# Editing a minibinder against a TIGR02301 family protein

Target, a TIGR02301 family protein from Pseudohoeflea suaedae: MFAFVGIGVVDAAKAQSVSTATPAEVTGATRYDKKLLRLAEILGSLQYLRNLCGETGESVWRETMEKLLDAEAPDDELRHERLTAGYNRGFRTFASVYTSCSDAAVEAEARYRGEGESLTADIVARYGN

Starting binder, 63 residues in three helices: MKYNFKNQYEYAEYLAEKEMKKNPKLKKFYGIILIALLLIGFESKEEAVKFLYKYLDIIEKKQ

Folding the sequences together gives this model.
């Protein structure tokens, strides 16, 4: 029998036998919310990059984000605020790096559109697991 | 009609709402469907419809 013996072995054995999981949390909703938060960040980044490299003054990704919020957080103020913060964080990510359209900014937009496309498919495929 | 990003948004919204009327259980996917349609950047109504039904097929298989 291999024994992991040390001064803290009693605590290690207790930690090994007891996962300090958060089983009371809605785990499925938590995993979904992480994906949704990333999606919100992507929309914010795309809004900045779209205005930088596309039509200036366009707000389509922001409007689409508002539709997402209405569908996902109609009566959940905290969730609404978290998703909105994610969107704003995504916007700031590229506003702090790119001030004019460049090949790098164009490539970033393409990468984020691709990630967003994969993420929406994953959300739908995993919904209700 | 000439397709720019605003017109794509308007048509994507129309399509998504039309499908939500057919199946109210899809209302919770409205935001995701709208986002997905805009991400592909369709250049014609036919492209938008093809993508939408591909996406709806995935959703309906889970029901």
């Amino acid at each position: 029998m291999f024994a992991f013996v040390g001064i803290g072995v009693v605590d290690a054995a207790k930690a090994q036998s007891v996962s300090t999981a958060t089983p009371a949390e809605v785990t499925g909703a938590t995993r979904y919310d992480k994906k949704l938060l990333r999606l919100a960040e992507i929309l914010g980044s795309l809004q900045y990059l779209r205005n930088l490299c596309g039509e200036t003054g366009e707000s389509v990704w922001r409007e689409t984000m508002e539709k997402l919020l209405d569908a996902e957080a109609p009566d959940d103020e905290l969730r609404h605020e978290r998703l909105t913060a994610g969107y704003n964080r995504g916007f700031r990510t590229f506003a702090s790096v790119y001030t004019s359209c460049s090949d790098a900014a164009v490539e970033a937009e393409a990468r984020y559109r691709g990630e967003g496309e994969s993420l929406t498919a994953d959300i739908v495929a995993r919904y209700g697991n | 009609m000439k397709y720019n990003f605003k017109n794509q948004y308007e048509y994507a919204e129309y399509l998504a709402e039309k499908e939500m009327k057919k199946n109210p259980k899809l209302k919770k996917f409205y935001g995701i469907i709208l986002i997905a349609l805009l991400l592909i950047g369709f250049e014609s109504k036919e492209e938008a419809v093809k993508f939408l039904y591909k996406y709806l097929d995935i959703i309906e298989k889970k029901q």

The target site is mostly helical. It has a hydrophobic patch (L39, L43, W61, L68), nearby charged residues (E63, K67, R113, E117) and a largely nonpolar stretch from T120 toward the C-terminus. All structures and binding outcomes here are computed, not measured.

## 1. I35H

Binder I35 rests against target L39, L43, T64 and L68. Compared with the starting design, I35H produces far looser predicted binding. The mutant cannot be placed reliably on the target, plausibly because a polar ring suits this leucine-lined patch poorly.

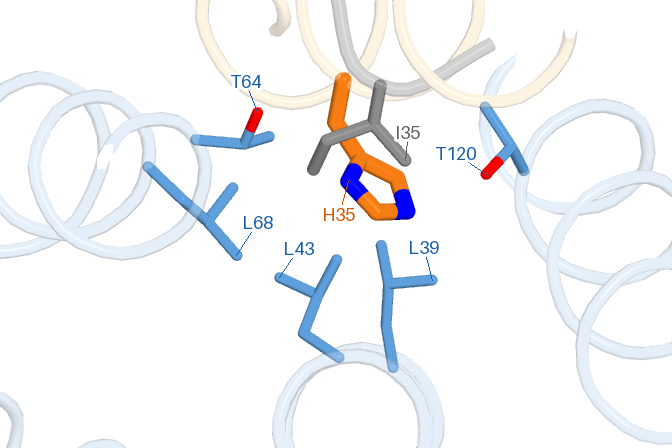
I35H beside target L39, L43, T64 and L68, with the old side chain gray, the new one orange and target residues blue. Only one of the repeated predictions is pictured each time, with dashes for its possible hydrogen bonds; the text counts only contacts that most of the models share.

## 2. F5M/I35K/L39R

Binder F5 touches target R50, E58, V60 and W61, binder I35 occupies the hydrophobic patch, and binder L39 meets target W61, R113, G116 and E117. With F5M/I35K/L39R, the binder is expected to bind far less avidly. No dependable pose emerges. Burying positive charge is a likely cost, though the edits cannot be judged separately.

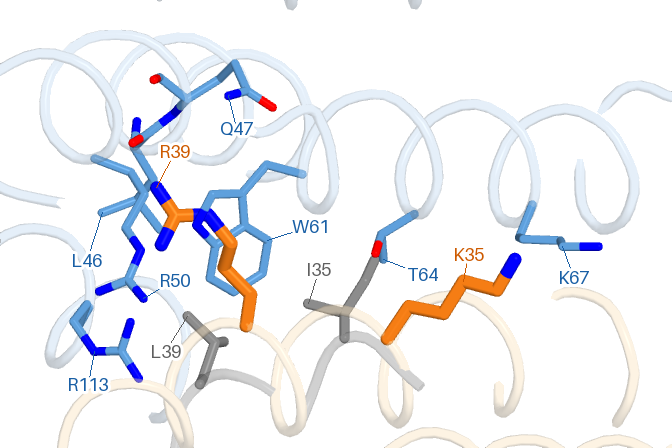
L39R and I35K laid onto the earlier design's pose, near target R50, W61, T64 and R113.

## 3. Y9K

Binder Y9, in helix 1, lies against target V60, E63 and T64. Our model estimates that Y9K boosts binding, making this the best design so far. The lysine still touches target V60 and forms a salt bridge with E63, while binder E13 loses its bridge to target K67. Matching the glutamate's charge probably explains the gain.

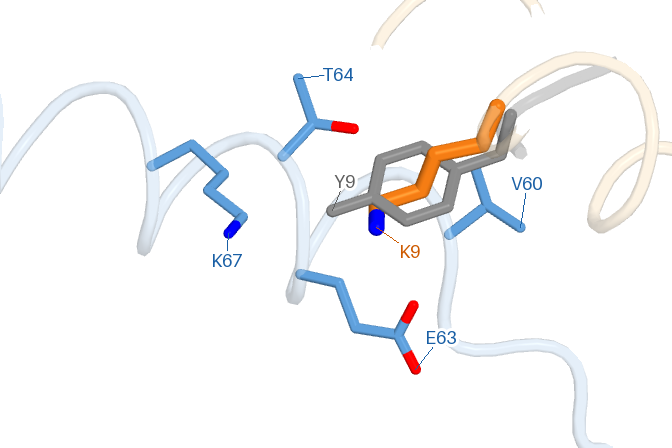
Y9K with target V60, E63, T64 and K67.

## 4. K6D/I35Q/I40M

Binder K6 grazes target E58 and V60, binder I35 fills the hydrophobic patch, and binder I40 just reaches target E117. K6D/I35Q/I40M is predicted to make binding far weaker than in the best design so far. The pose is again uncertain. Polarity at position 35 is the leading suspect, given mutant 1, but the other edits may contribute.

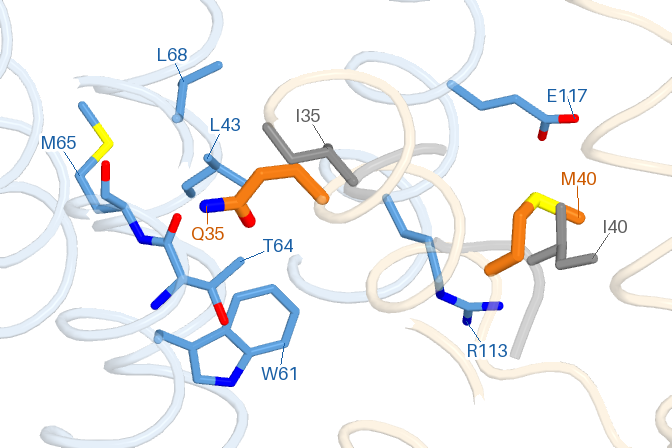
I35Q and I40M with target L43, T64, L68 and E117.

## 5. I32Y/A36L/L38S

In helix 2, binder I32 contacts target T120 and I123, binder A36 skims target T120, and binder L38 covers target W61 and T64. The prediction marks I32Y/A36L/L38S as probably a far worse binder. The tyrosine hydrogen-bonds to target E72 and the new leucine reaches E117, but the serine retains only W61. Binder helix 1 also loses contacts with target V60 and W61, suggesting that the reshaped helix 2 unseats it.

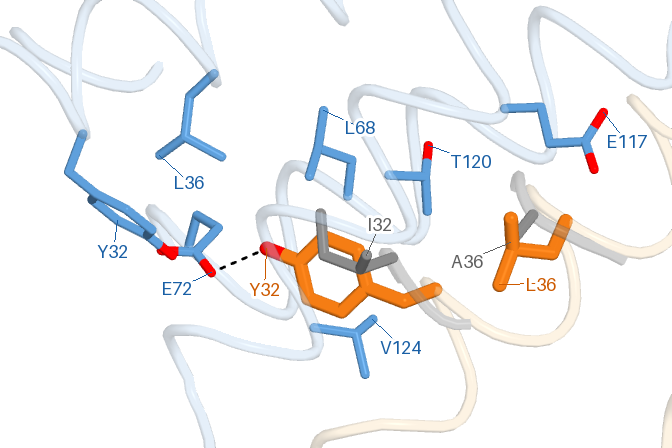
I32Y and A36L with target L68, E72, E117 and T120.

## 6. I59L

Binder I59, in helix 3, leans on target V124. Engineered into the best design so far, I59L tightens predicted binding and is carried forward. Leucine touches the same valine, so the contacts do not explain the gain.

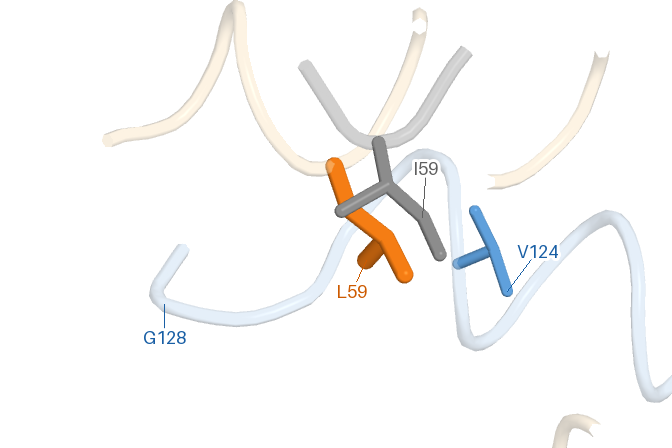
I59L with target V124 and G128.

## 7. G31I

Binder G31, in helix 2, has only faint contact with target L68 and A71. Compared with the best design so far, G31I produces looser modelled binding. Isoleucine engages target K67, L68 and A71, but binder Y30 and L34 lose their hold on target K67, and L34 also leaves target T64. In this background, the added bulk may displace its neighbors.

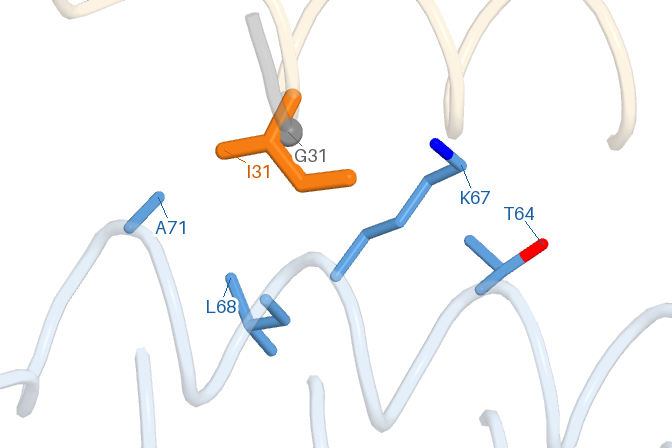
G31I with target T64, K67, L68 and A71.

## 8. K6M

Binder K6, in helix 1, brushes target V60. With K6M, the binder is expected to bind about as before, so K6 stays. Methionine sits more fully against the valine, but this contact may be too peripheral to matter.

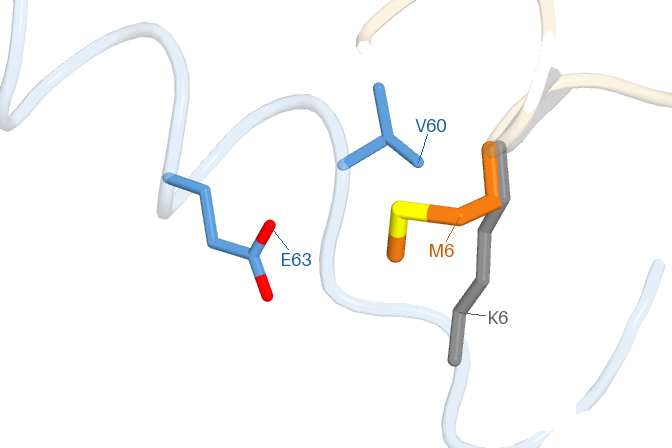
K6M with target V60 and E63.

## 9. F29M/K62S

Binder F29 lies against target Y127, while binder K62 grazes target Y127 and N129. Our model estimates that F29M/K62S leaves binding essentially unchanged, and this mutant is not adopted. Methionine contacts target Y32, V124 and G128, and serine hydrogen-bonds to the backbone of target N129. These contacts may simply replace those given up.

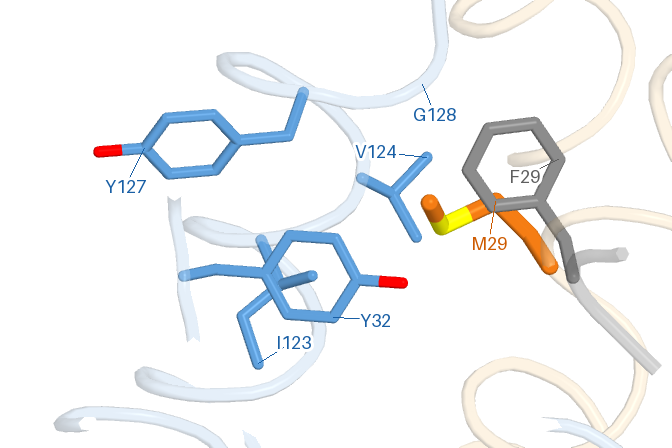
F29M with target Y32, V124, Y127 and G128.

## 10. A36G

Binder A36 sets its methyl group against target T120. A36G is predicted to make the binder less potent at binding than the best design so far. Glycine hardly reaches the threonine, and binder Y55 loses its hydrogen bond to the backbone of target A121. Reduced packing or a more flexible helix could be the cost in this background.

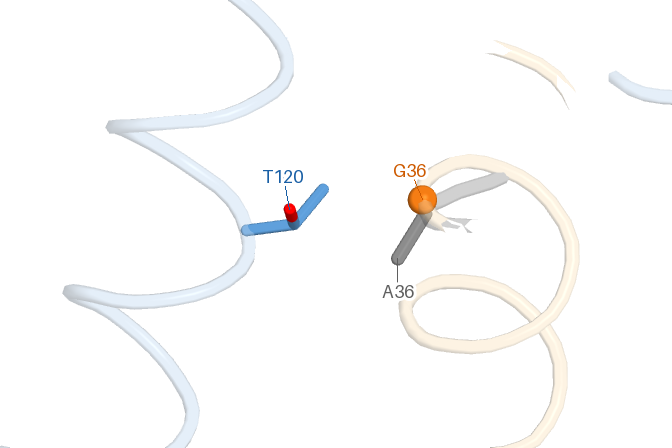
A36G with target T120.

## 11. F5L/F29M/K62S

Binder F5 touches target R50, E58, V60 and W61, while binder F29 and K62 lie by target Y127. The prediction marks F5L/F29M/K62S as probably a better binder, and all three edits are carried forward.

Leucine keeps the phenylalanine's partners except target R50. Methionine meets target Y32, I123 and G128, and serine hydrogen-bonds to the target backbone at V124, A125, G128 and N129. Only F5L separates this from mutant 9, so it makes the difference alongside the other two edits. The smaller side chain may let the binder settle closer to the target's C-terminus.

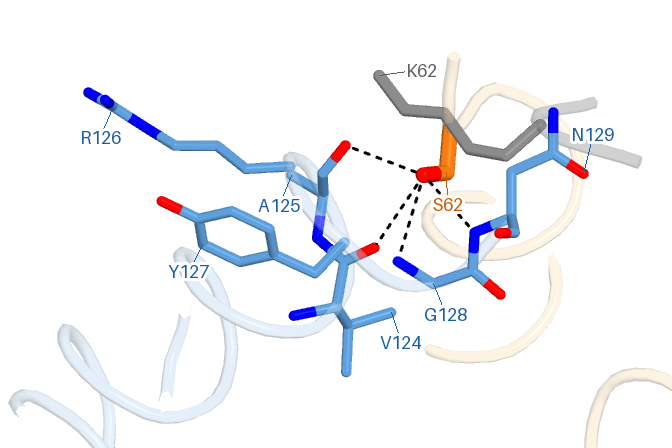
K62S with target V124 through N129.

## 12. L39I

Binder L39 contacts target W61, R113 and G116, with its backbone hydrogen-bonded to R113. Engineered into the best design so far, L39I roughly preserves predicted binding and is not kept. Isoleucine trades target W61 for L43 and L46, and the backbone bond moves to target R50. The region seems to accept either aliphatic shape.

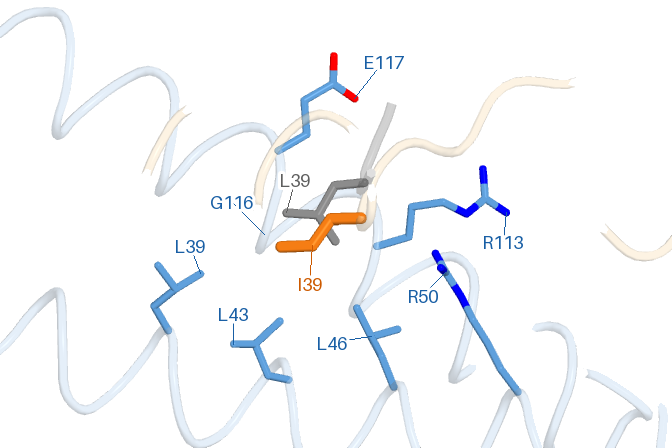
Binder L39I with target L43, L46, R50, R113 and G116.

## 13. I40T

Binder I40, in helix 2, rests on target E117. Compared with the best design so far, I40T produces about equivalent computed binding, so I40 stays. Threonine adds a hydrogen bond to the glutamate, perhaps worth little in competition with water, while binder M29 and S62 lose some contacts.

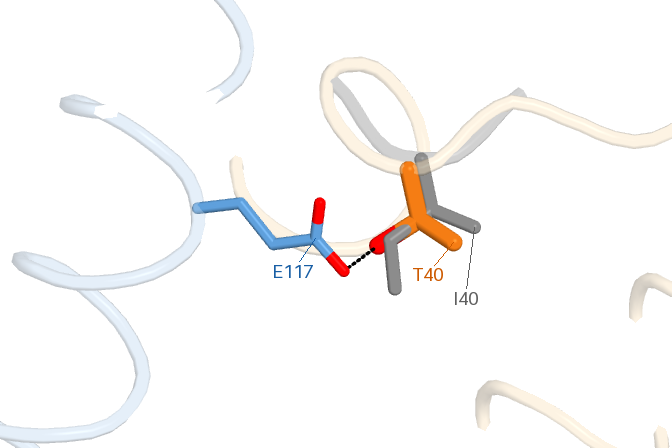
I40T with target E117.

## 14. K9W/E13D/Y55F

Binder K9 and E13 form salt bridges with target E63 and K67, respectively. Binder Y55 touches target A121 and V124 and hydrogen-bonds to T120 and the E117 backbone. With K9W/E13D/Y55F, the binder is expected to bind less avidly. Aspartate keeps its bridge, tryptophan exchanges the E63 bridge for a hydrogen bond to target T64, and phenylalanine retains only the nonpolar contacts. Losing either the charge pair or the tyrosine hydroxyl could be responsible.

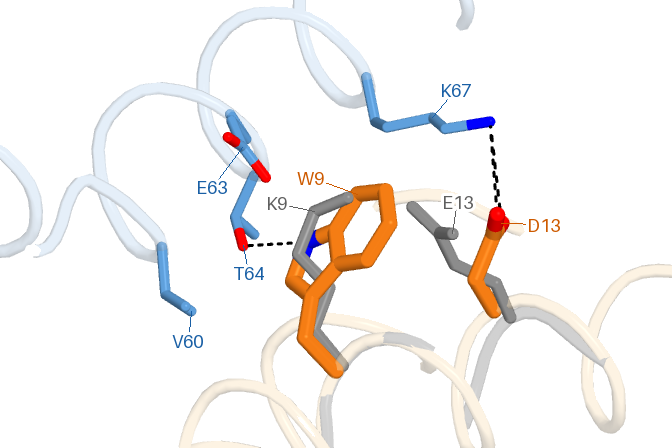
K9W and E13D with target V60, E63, T64 and K67.

## 15. I40T/S62N/Q63N

Binder I40 touches target E117, binder S62 bonds to the target's C-terminal backbone, and binder Q63 skims target A125 and N129. Our model estimates that I40T/S62N/Q63N diminishes binding. Binder T40 and N63 make only faint contact, while N62 loses the serine's snug fit and its side-chain bonds to target G128 and N129. Since I40T alone is neutral, the terminal edits are the likelier cause.

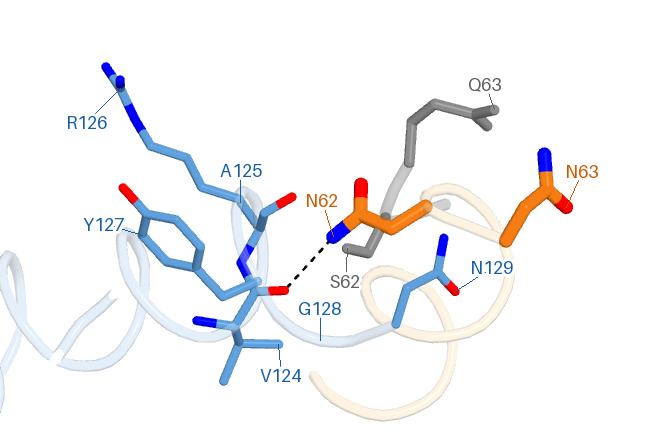
S62N and Q63N with target V124 through N129.

## 16. I35M/Y55F

Binder I35 fills the hydrophobic patch, and binder Y55 hydrogen-bonds to target T120 and the E117 backbone. I35M/Y55F is predicted to render the binder far less potent at binding than the best design so far. Methionine reaches the same residues as isoleucine, but phenylalanine only grazes target V124, and binder M29 and I32 shed contacts. Both mutants containing Y55F fare worse, hinting that the hydroxyl matters, though neither isolates it and methionine may also fit poorly.

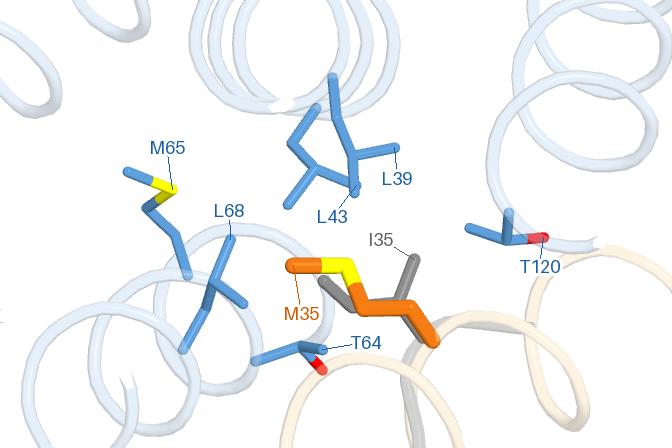
I35M with target L39, L43, T64 and L68.

## 17. G31I/A36G

Binder G31 lightly brushes target L68 and A71, and binder A36 contacts target T120. The prediction marks G31I/A36G as probably a better binder, and both edits are carried forward.

Isoleucine engages target K67, L68 and A71, while glycine scarcely meets T120. Binder I33 gains target V124, although binder K9, L34 and L38 lose some packing. Each edit alone weakens predicted binding in an earlier design, so trimming position 36 may let helix 2 accommodate bulk at 31. However, the background now includes F5L/F29M/K62S, which could also explain the reversal.

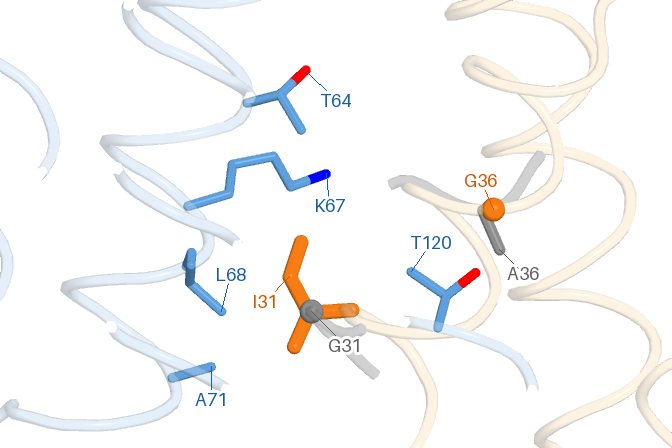
G31I and A36G with target K67, L68, A71 and T120.

## 18. I40T/I58L

Binder I40 touches target E117, and binder I58, in helix 3, contacts target V124 and A125. Engineered into the best design so far, I40T/I58L roughly preserves modelled binding and is not kept. Threonine stays against target E117 and leucine shifts to A121, apparently an even trade.

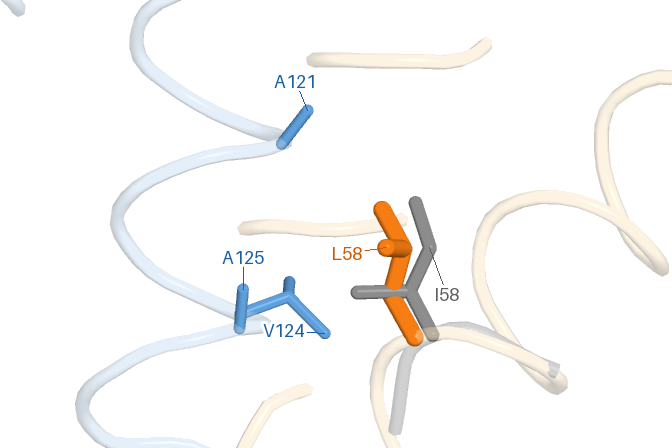
I58L with target A121, V124 and A125.

## Final design

The overall best is mutant 17, which carries F5L/Y9K/F29M/G31I/A36G/I59L/K62S. Its predicted binding is far better than that of the starting design, and its interface is modelled with confidence.

Final sequence: MKYNLKNQKEYAEYLAEKEMKKNPKLKKMYIIILIGLLLIGFESKEEAVKFLYKYLDILEKSQ

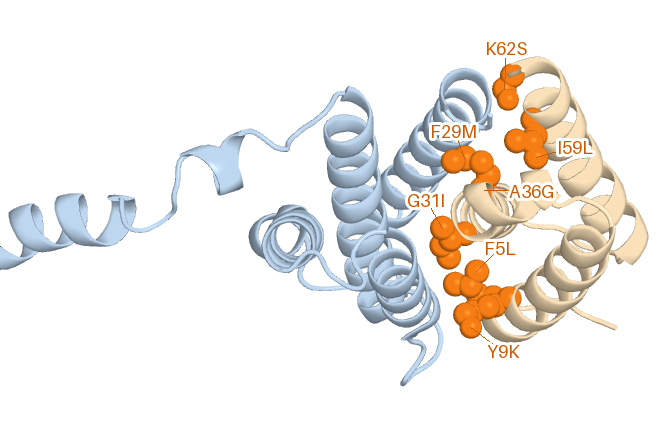
The final complex, with the target pale blue, the binder pale orange and side chains that differ from the start as orange spheres.

## What this target wants from a binder

The predictions favor a hydrophobic helix 2, with binder I35 against target L39, L43, T64 and L68. Binder I32, L38 and either leucine or isoleucine at 39 extend that surface. Isoleucine at 31 and glycine at 36 are favored as a pair in the final background.

In helix 1, they favor leucine at 5 by target V60 and W61, and lysine at 9 opposite target E63, with binder E13 pairing with target K67. In helix 3, they favor leucine at 59 on target V124 and, less certainly, tyrosine at 55 bonding to target T120. A small hydrogen-bonding serine at 62 and methionine at 29 suit the target's C-terminus when combined with F5L.

Above all, the predictions argue against polar or charged residues at binder position 35, and even methionine there is suspect. They also caution against reshaping helix 2 at the expense of helix 1, and against assuming that an added contact at the edge of the site will help.